Scientist: The target is 1-acyl-sn-glycerol-3-phosphate acyltransferase from a Bacillota bacterium.

Target sequence: MMPLYAAVKGFCWVTVGLYNGFRIEGLENIPKEGPGIVVANHLSNWDPVILGTIVPRQIFFMAKKELFDNPIAAKAFKMVGAFKVRRGEADRDAIREAAEHLEQGRLVGVFVEGTRNRNIKEGFLPPQPGAAMLAVKTGAPIIPVALVNTGGTFKKMRDKVIVRVGAAITGFETRAGKHRLIYDEIGGQIMKSIATLYGVQ

Starting minibinder: MSIIEEIFREASDPDEFVDRVEELLEERGVSTEIKAAALVIAGLYAAEVKEDGDADEEEVEEFPRFLELLIQ

Colleague: All structures and outcomes here are computed predictions, with no experimental check.

Scientist: Does Asp15→His + Phe63→Ile in the binder disrupt association with the target?

Colleague: Yes, predicted association is disrupted. In the starting design, Asp15 hydrogen-bonds to the target's Asn70, and Phe63 rests against its Phe154. The mutant has no reliable placement, and either change could be responsible.

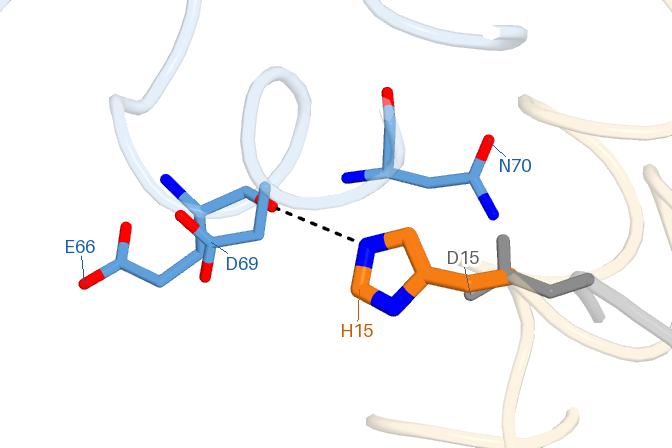
Asp15→His near target Glu66, Asp69 and Asn70, with the old side chain gray, the new one orange and target residues blue. Each close-up shows one of several predicted models, with close polar atoms joined by dashes; the discussion ignores those that don't recur across predictions.

Scientist: How does Phe66→Met alter recognition of the target?

Colleague: Predicted recognition worsens. Phe66, in the binder's fourth helix, lies against target Thr15, Tyr19 and Phe154, and with methionine the docking becomes uncertain. A flexible chain probably fits this aromatic patch less well than a flat ring.

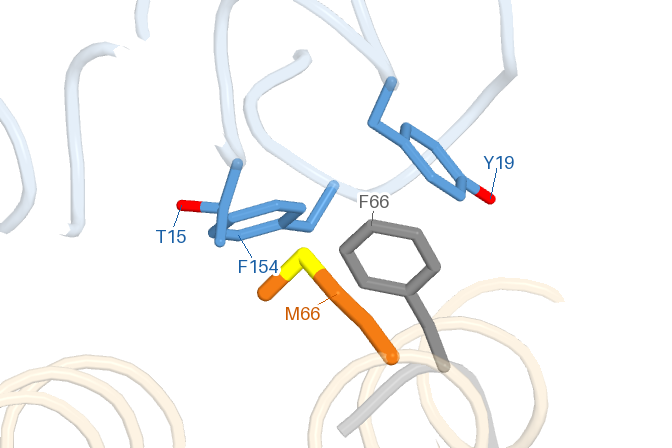
Phe66→Met, overlaid on the earlier pose, with target Thr15, Tyr19 and Phe154.

Scientist: Is Val40→Phe + Ala47→Arg + Pro64→Phe favourable for binding?

Colleague: Yes, it is predicted to be favourable and becomes the current lead. In the binder's third helix, Val40 reaches only target Val8, whereas Phe40 also meets Cys12, Val49, Ala76 and Val80. Arg47 only grazes the target, and position 64 makes no lasting contact. Filling that hydrophobic pocket is the likeliest explanation, though the mutations aren't separated.

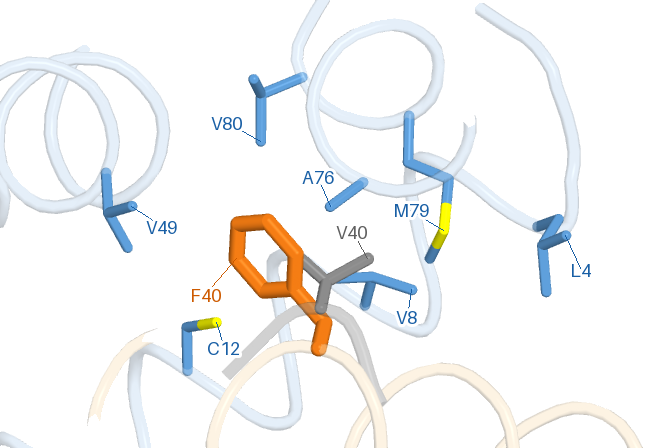
Val40→Phe among target Val8, Cys12, Val49, Ala76 and Val80.

Scientist: Does Glu59→Trp disrupt association?

Colleague: Yes, severely, according to the prediction. Glu59, in the fourth helix, sits against target Lys155, and the mutant finds no dependable pose. A bulky ring may suit that charged loop less well than a slender polar chain.

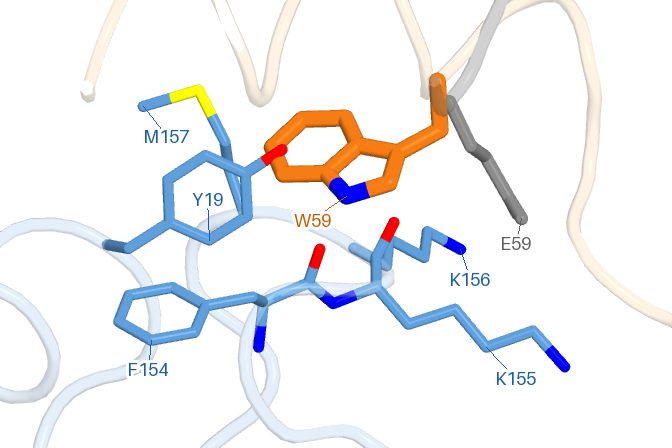
Glu59→Trp, overlaid on the earlier pose, near target Phe154, Lys155 and Met157.

Scientist: What does Ala37→Leu + Ala38→Gly + Glu48→Ile do to recognition?

Colleague: Modelled recognition worsens sharply, leaving no clear binding mode. In the current lead's third helix, Ala37 fits against target Val8 and Phe11, Ala38 brushes Phe11, and Glu48 hydrogen-bonds to Asn45. Leucine might crowd, glycine might loosen the helix, and isoleucine's side chain cannot hydrogen-bond.

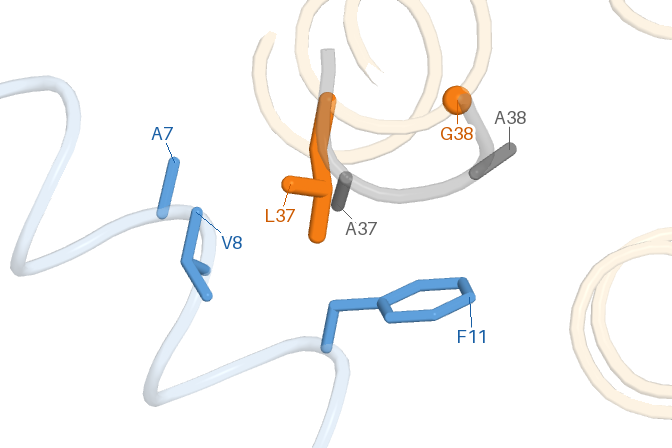
Ala37→Leu + Ala38→Gly beside target Ala7, Val8 and Phe11.

Scientist: Would Ala55→Tyr + Glu59→Gln favour binding?

Colleague: Yes, the pair is predicted to help and is carried forward. Ala55, in a binder loop, has no stable contact, but Tyr55 leans on target Lys155. Gln59 hydrogen-bonds to that lysine's backbone, and the binder's Asp54 gains a salt bridge to it. Together they appear to grip the target loop more fully.

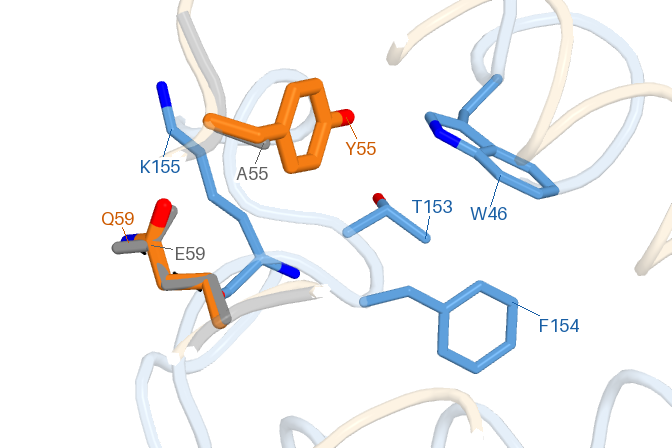
Ala55→Tyr + Glu59→Gln with target Trp46, Thr153, Phe154 and Lys155.

Scientist: Is association disrupted by Leu44→Ala + Tyr45→Leu + Phe66→Ala?

Colleague: Yes, predicted association suffers badly, and the binder's position is unresolved. In the current lead, Leu44 touches target Asn45 and Trp46, Tyr45 touches Trp46 and Phe154, and Phe66 covers Thr15, Leu18 and Tyr19. Shrinking all three probably strips away too much packing surface.

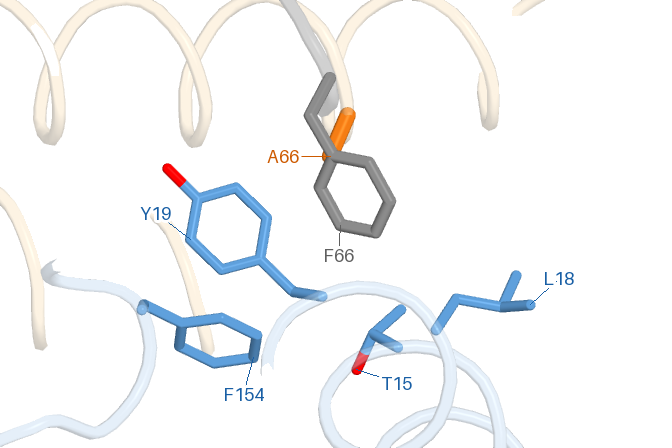
Phe66→Ala, overlaid on the earlier pose, with target Thr15, Leu18, Tyr19 and Phe154.

Scientist: How does Leu44→Glu + Glu48→Tyr affect recognition?

Colleague: It is predicted to become much worse, without a trustworthy pose. Glutamate would put a charge where Leu44 meets target Trp46, while tyrosine replaces the carboxylate that bonds to target Asn45. Either could be costly.

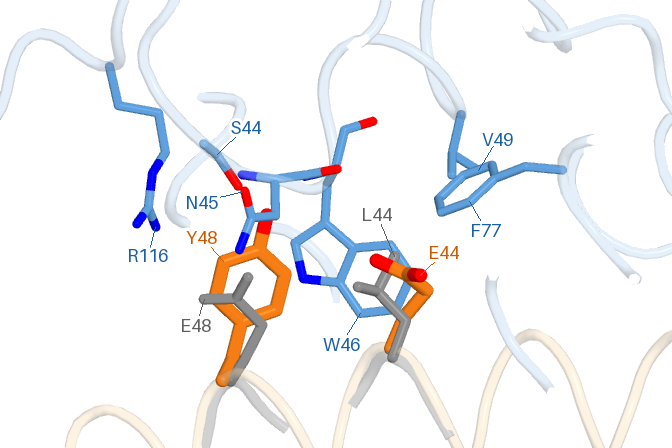
Leu44→Glu + Glu48→Tyr, overlaid on the earlier pose, near target Asn45, Trp46 and Arg116.

Scientist: Is Asp19→Glu + Tyr45→Glu + Phe63→Leu a favourable change?

Colleague: No, it is computed to be strongly unfavourable, with no settled placement. Asp19 hardly reaches target Ile72, but Tyr45 contacts target Trp46 and Phe154, and Phe63 contacts target Tyr19 and Phe154. Losing both rings from this aromatic cluster seems the likelier cause.

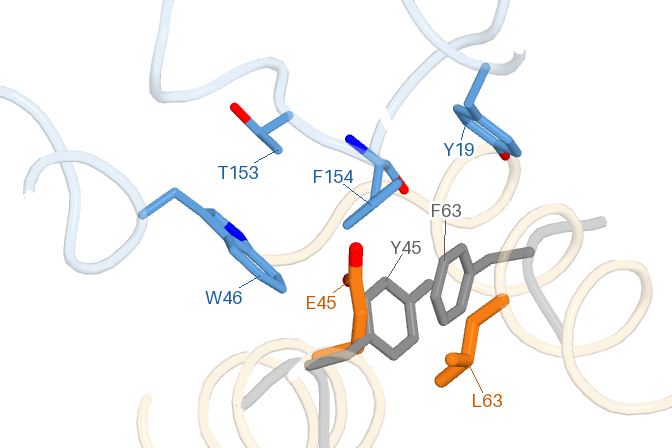
Tyr45→Glu + Phe63→Leu, overlaid on the earlier pose, with target Tyr19, Trp46 and Phe154.

Scientist: Does Asp52→Val + Phe63→Trp disrupt association?

Colleague: Yes, heavily, and the predicted docking is unreliable. Asp52 has no persistent contact in the current lead, while Phe63 lies against target Tyr19 and Phe154. Tryptophan may be too large there, though valine could also disturb the binder's third helix.

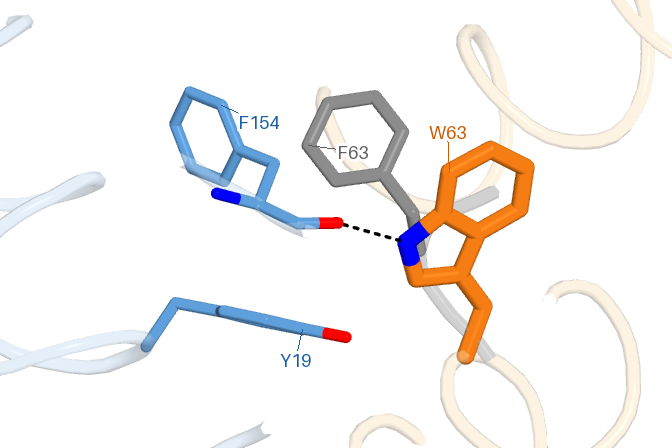
Phe63→Trp beside target Tyr19 and Phe154.

Scientist: How does Leu44→Thr change recognition?

Colleague: Predicted recognition improves, making this the current lead. Threonine touches the same target residues as leucine, Asn45 and Trp46. Elsewhere, the binder's Glu48 gains contact with target Ser44 and its Leu70 with Phe11, while other contacts go, including Asp15's hydrogen bond. These shifts don't clearly explain the gain.

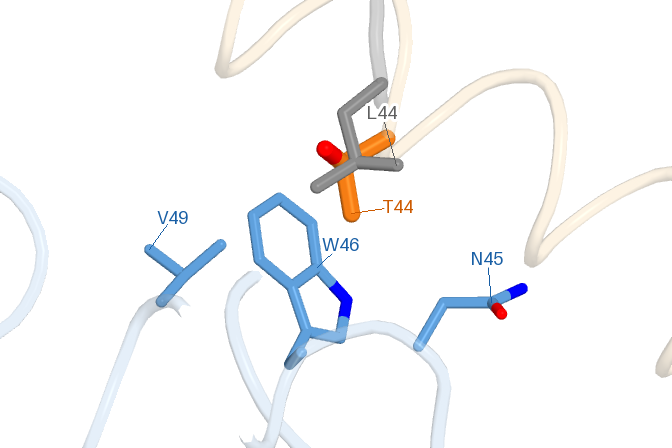
Leu44→Thr with target Asn45, Trp46 and Val49.

Scientist: Does Glu22→Tyr + Tyr45→Val + Glu48→Tyr favour binding?

Colleague: No, it is predicted to be very unfavourable, and no convincing pose emerges. In the current lead, Glu22 touches target Ile72, Tyr45 spans Trp46 and Phe154, and Glu48 hydrogen-bonds to Asn45 and pairs with Arg116. Valine probably cannot span that gap, and tyrosine cannot make the salt bridge.

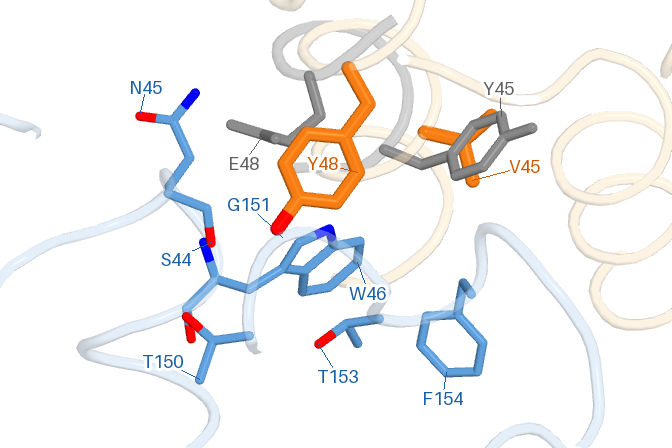
Tyr45→Val + Glu48→Tyr, overlaid on the earlier pose, near target Asn45, Trp46 and Phe154.

Scientist: Would Tyr55→Ala + Phe64→Leu disrupt association?

Colleague: Yes, modelled association weakens. Alanine gives up Tyr55's contact with target Lys155, and the binder's Asp54 loses its salt bridge and backbone hydrogen bond to that lysine. Neither residue at 64 engages the target consistently, so the tyrosine is the likelier loss.

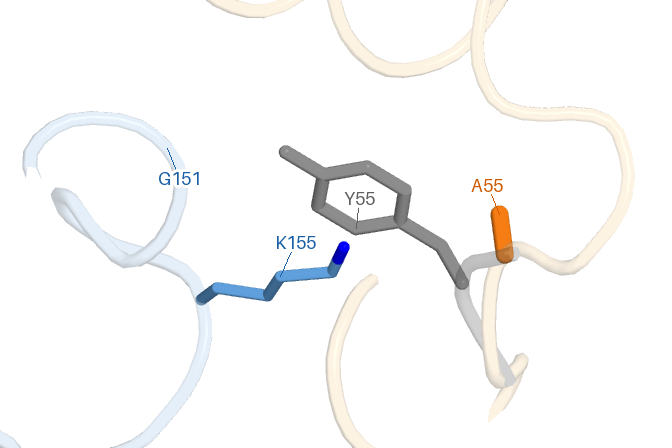
Tyr55→Ala near target Gly151 and Lys155.

Scientist: What happens to recognition with Ala36→Leu + Glu48→Ile + Phe66→Tyr?

Colleague: It deteriorates greatly in the prediction, and the pose is uncertain. In the current lead, Ala36 touches target Met79, Phe66 meets Thr15 and Tyr19, and Glu48 bonds to Asn45 and Arg116. Isoleucine would forfeit those polar links, but added bulk at 36 or 66 could also matter.

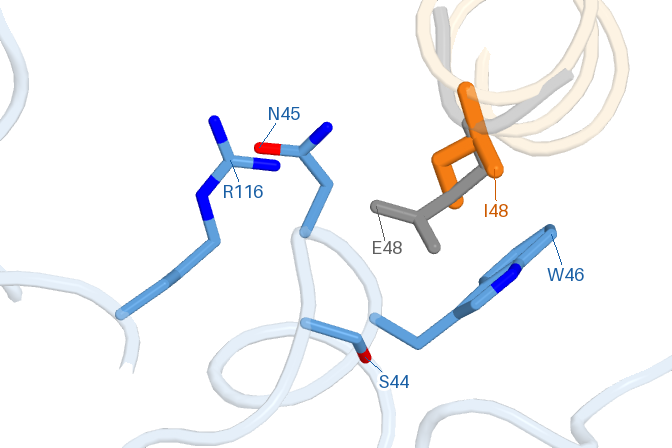
Glu48→Ile, overlaid on the earlier pose, with target Ser44, Asn45, Trp46 and Arg116.

Scientist: Is Glu33→Leu + Glu62→Ser favourable?

Colleague: No, predicted binding is far poorer, with no well-defined placement. Glu33, in the third helix, rests on target Leu4 and Ala7, and Glu62, in the fourth, on Met157. Those modest contacts don't explain so large a drop.

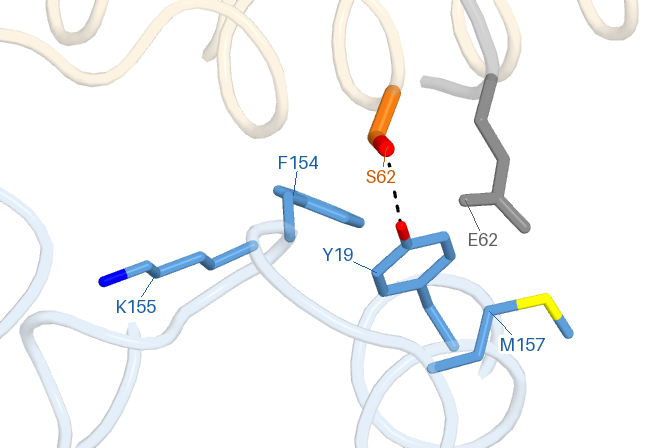
Glu62→Ser near target Tyr19, Phe154, Lys155 and Met157.

Scientist: Does Ala37→Gly + Thr44→Phe disrupt association?

Colleague: No, predicted association is promoted, and this becomes the current lead. Phe44 keeps threonine's contacts with target Asn45 and Trp46 and adds Val49. Gly37 only skims Val8 and Phe11, but the binder's Ala38 now meets Phe11, and Asp52 pairs with target Arg116. The ring may fill spare room while glycine lets the helix settle closer; neither can be credited alone.

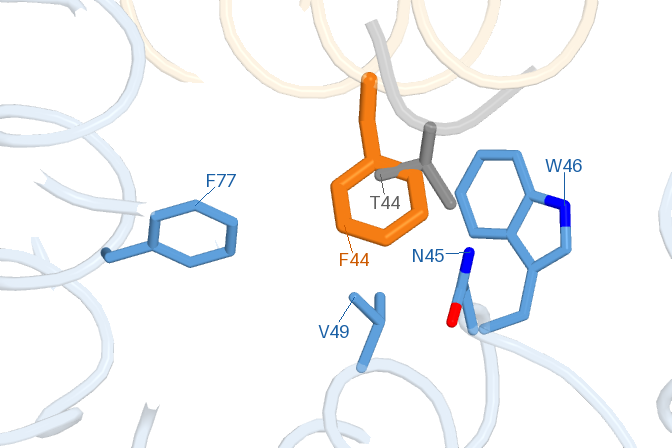
Thr44→Phe with target Asn45, Trp46, Val49 and Phe77.

Scientist: How does Phe44→Met + Gln59→Glu alter recognition?

Colleague: Predicted recognition is essentially unchanged, so the current lead stays. Met44 keeps target Trp46 and trades Asn45 and Val49 for Phe77. Glu59 still touches target Lys155 but lacks the hydrogen bond to its backbone. Both positions seem to have some latitude, unless the effects cancel.

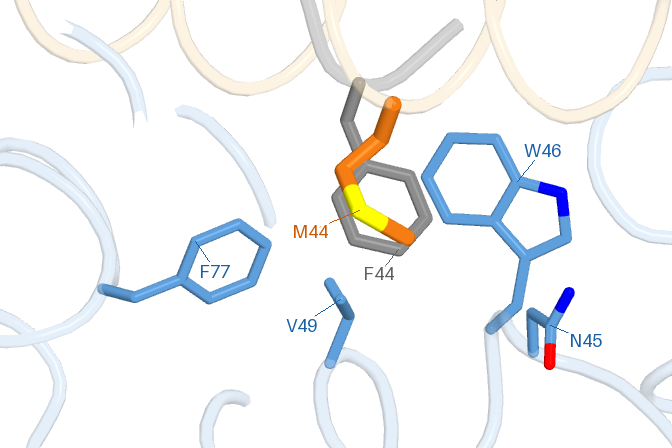
Phe44→Met with target Asn45, Trp46, Val49 and Phe77.

Scientist: Is Leu70→Gln favourable for binding?

Colleague: It is predicted to be about neutral and isn't kept. Leu70, near the binder's C-terminus, rests on target Phe11 and Thr15, whereas glutamine only brushes those and Leu18. This packing appears dispensable, perhaps because it lies at the interface's edge.

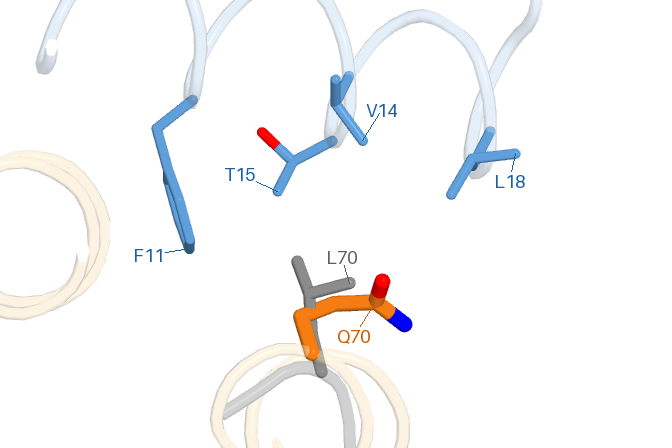
Leu70→Gln beside target Phe11, Val14, Thr15 and Leu18.

Scientist: Which design comes out best overall?

Colleague: The one combining Ala37→Gly + Val40→Phe + Leu44→Phe + Ala47→Arg + Ala55→Tyr + Glu59→Gln + Pro64→Phe. It is predicted to bind far better than the starting design, with a confidently modelled interface.

Its sequence is: MSIIEEIFREASDPDEFVDRVEELLEERGVSTEIKAGALFIAGFYAREVKEDGDYDEEQVEEFFRFLELLIQ

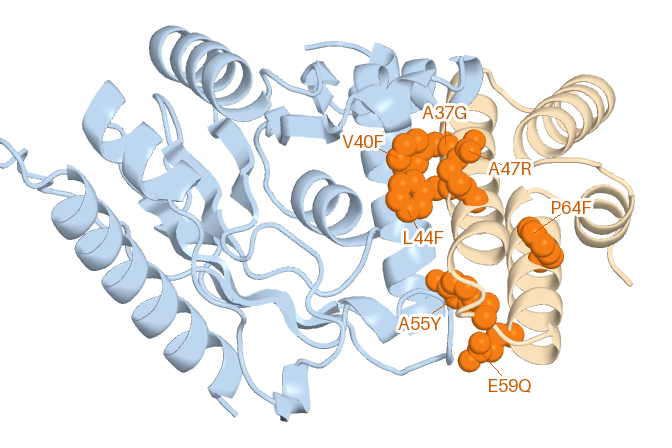
The whole final complex, with the target pale blue, the binder pale orange and side chains that differ from the start as orange spheres.

Scientist: What does this target want from a binder?

Colleague: The predictions favour a hydrophobic core supplied by the third and fourth helices. Phe40 fills the pocket around target Val8, Cys12, Val49, Ala76 and Val80, with Ile41 alongside. Tyr45, Phe63 and Phe66 face the target's aromatic Trp46, Phe154 and Tyr19. Position 44, against target Trp46, accepts several uncharged side chains, with phenylalanine in the best design, while position 37 stays small.

Around that core, they favour Glu48 hydrogen-bonding to target Asn45, an acidic side chain within reach of Arg116, and Asp54, Tyr55 and glutamine or glutamate at 59 around target Lys155.

The clearest things to avoid are tryptophan at 59 and methionine at 66, each predicted to hurt on its own. Every mutant replacing Tyr45, Glu48 or Phe63 also fares worse, though always alongside other mutations, so keeping them is prudent rather than proven necessary.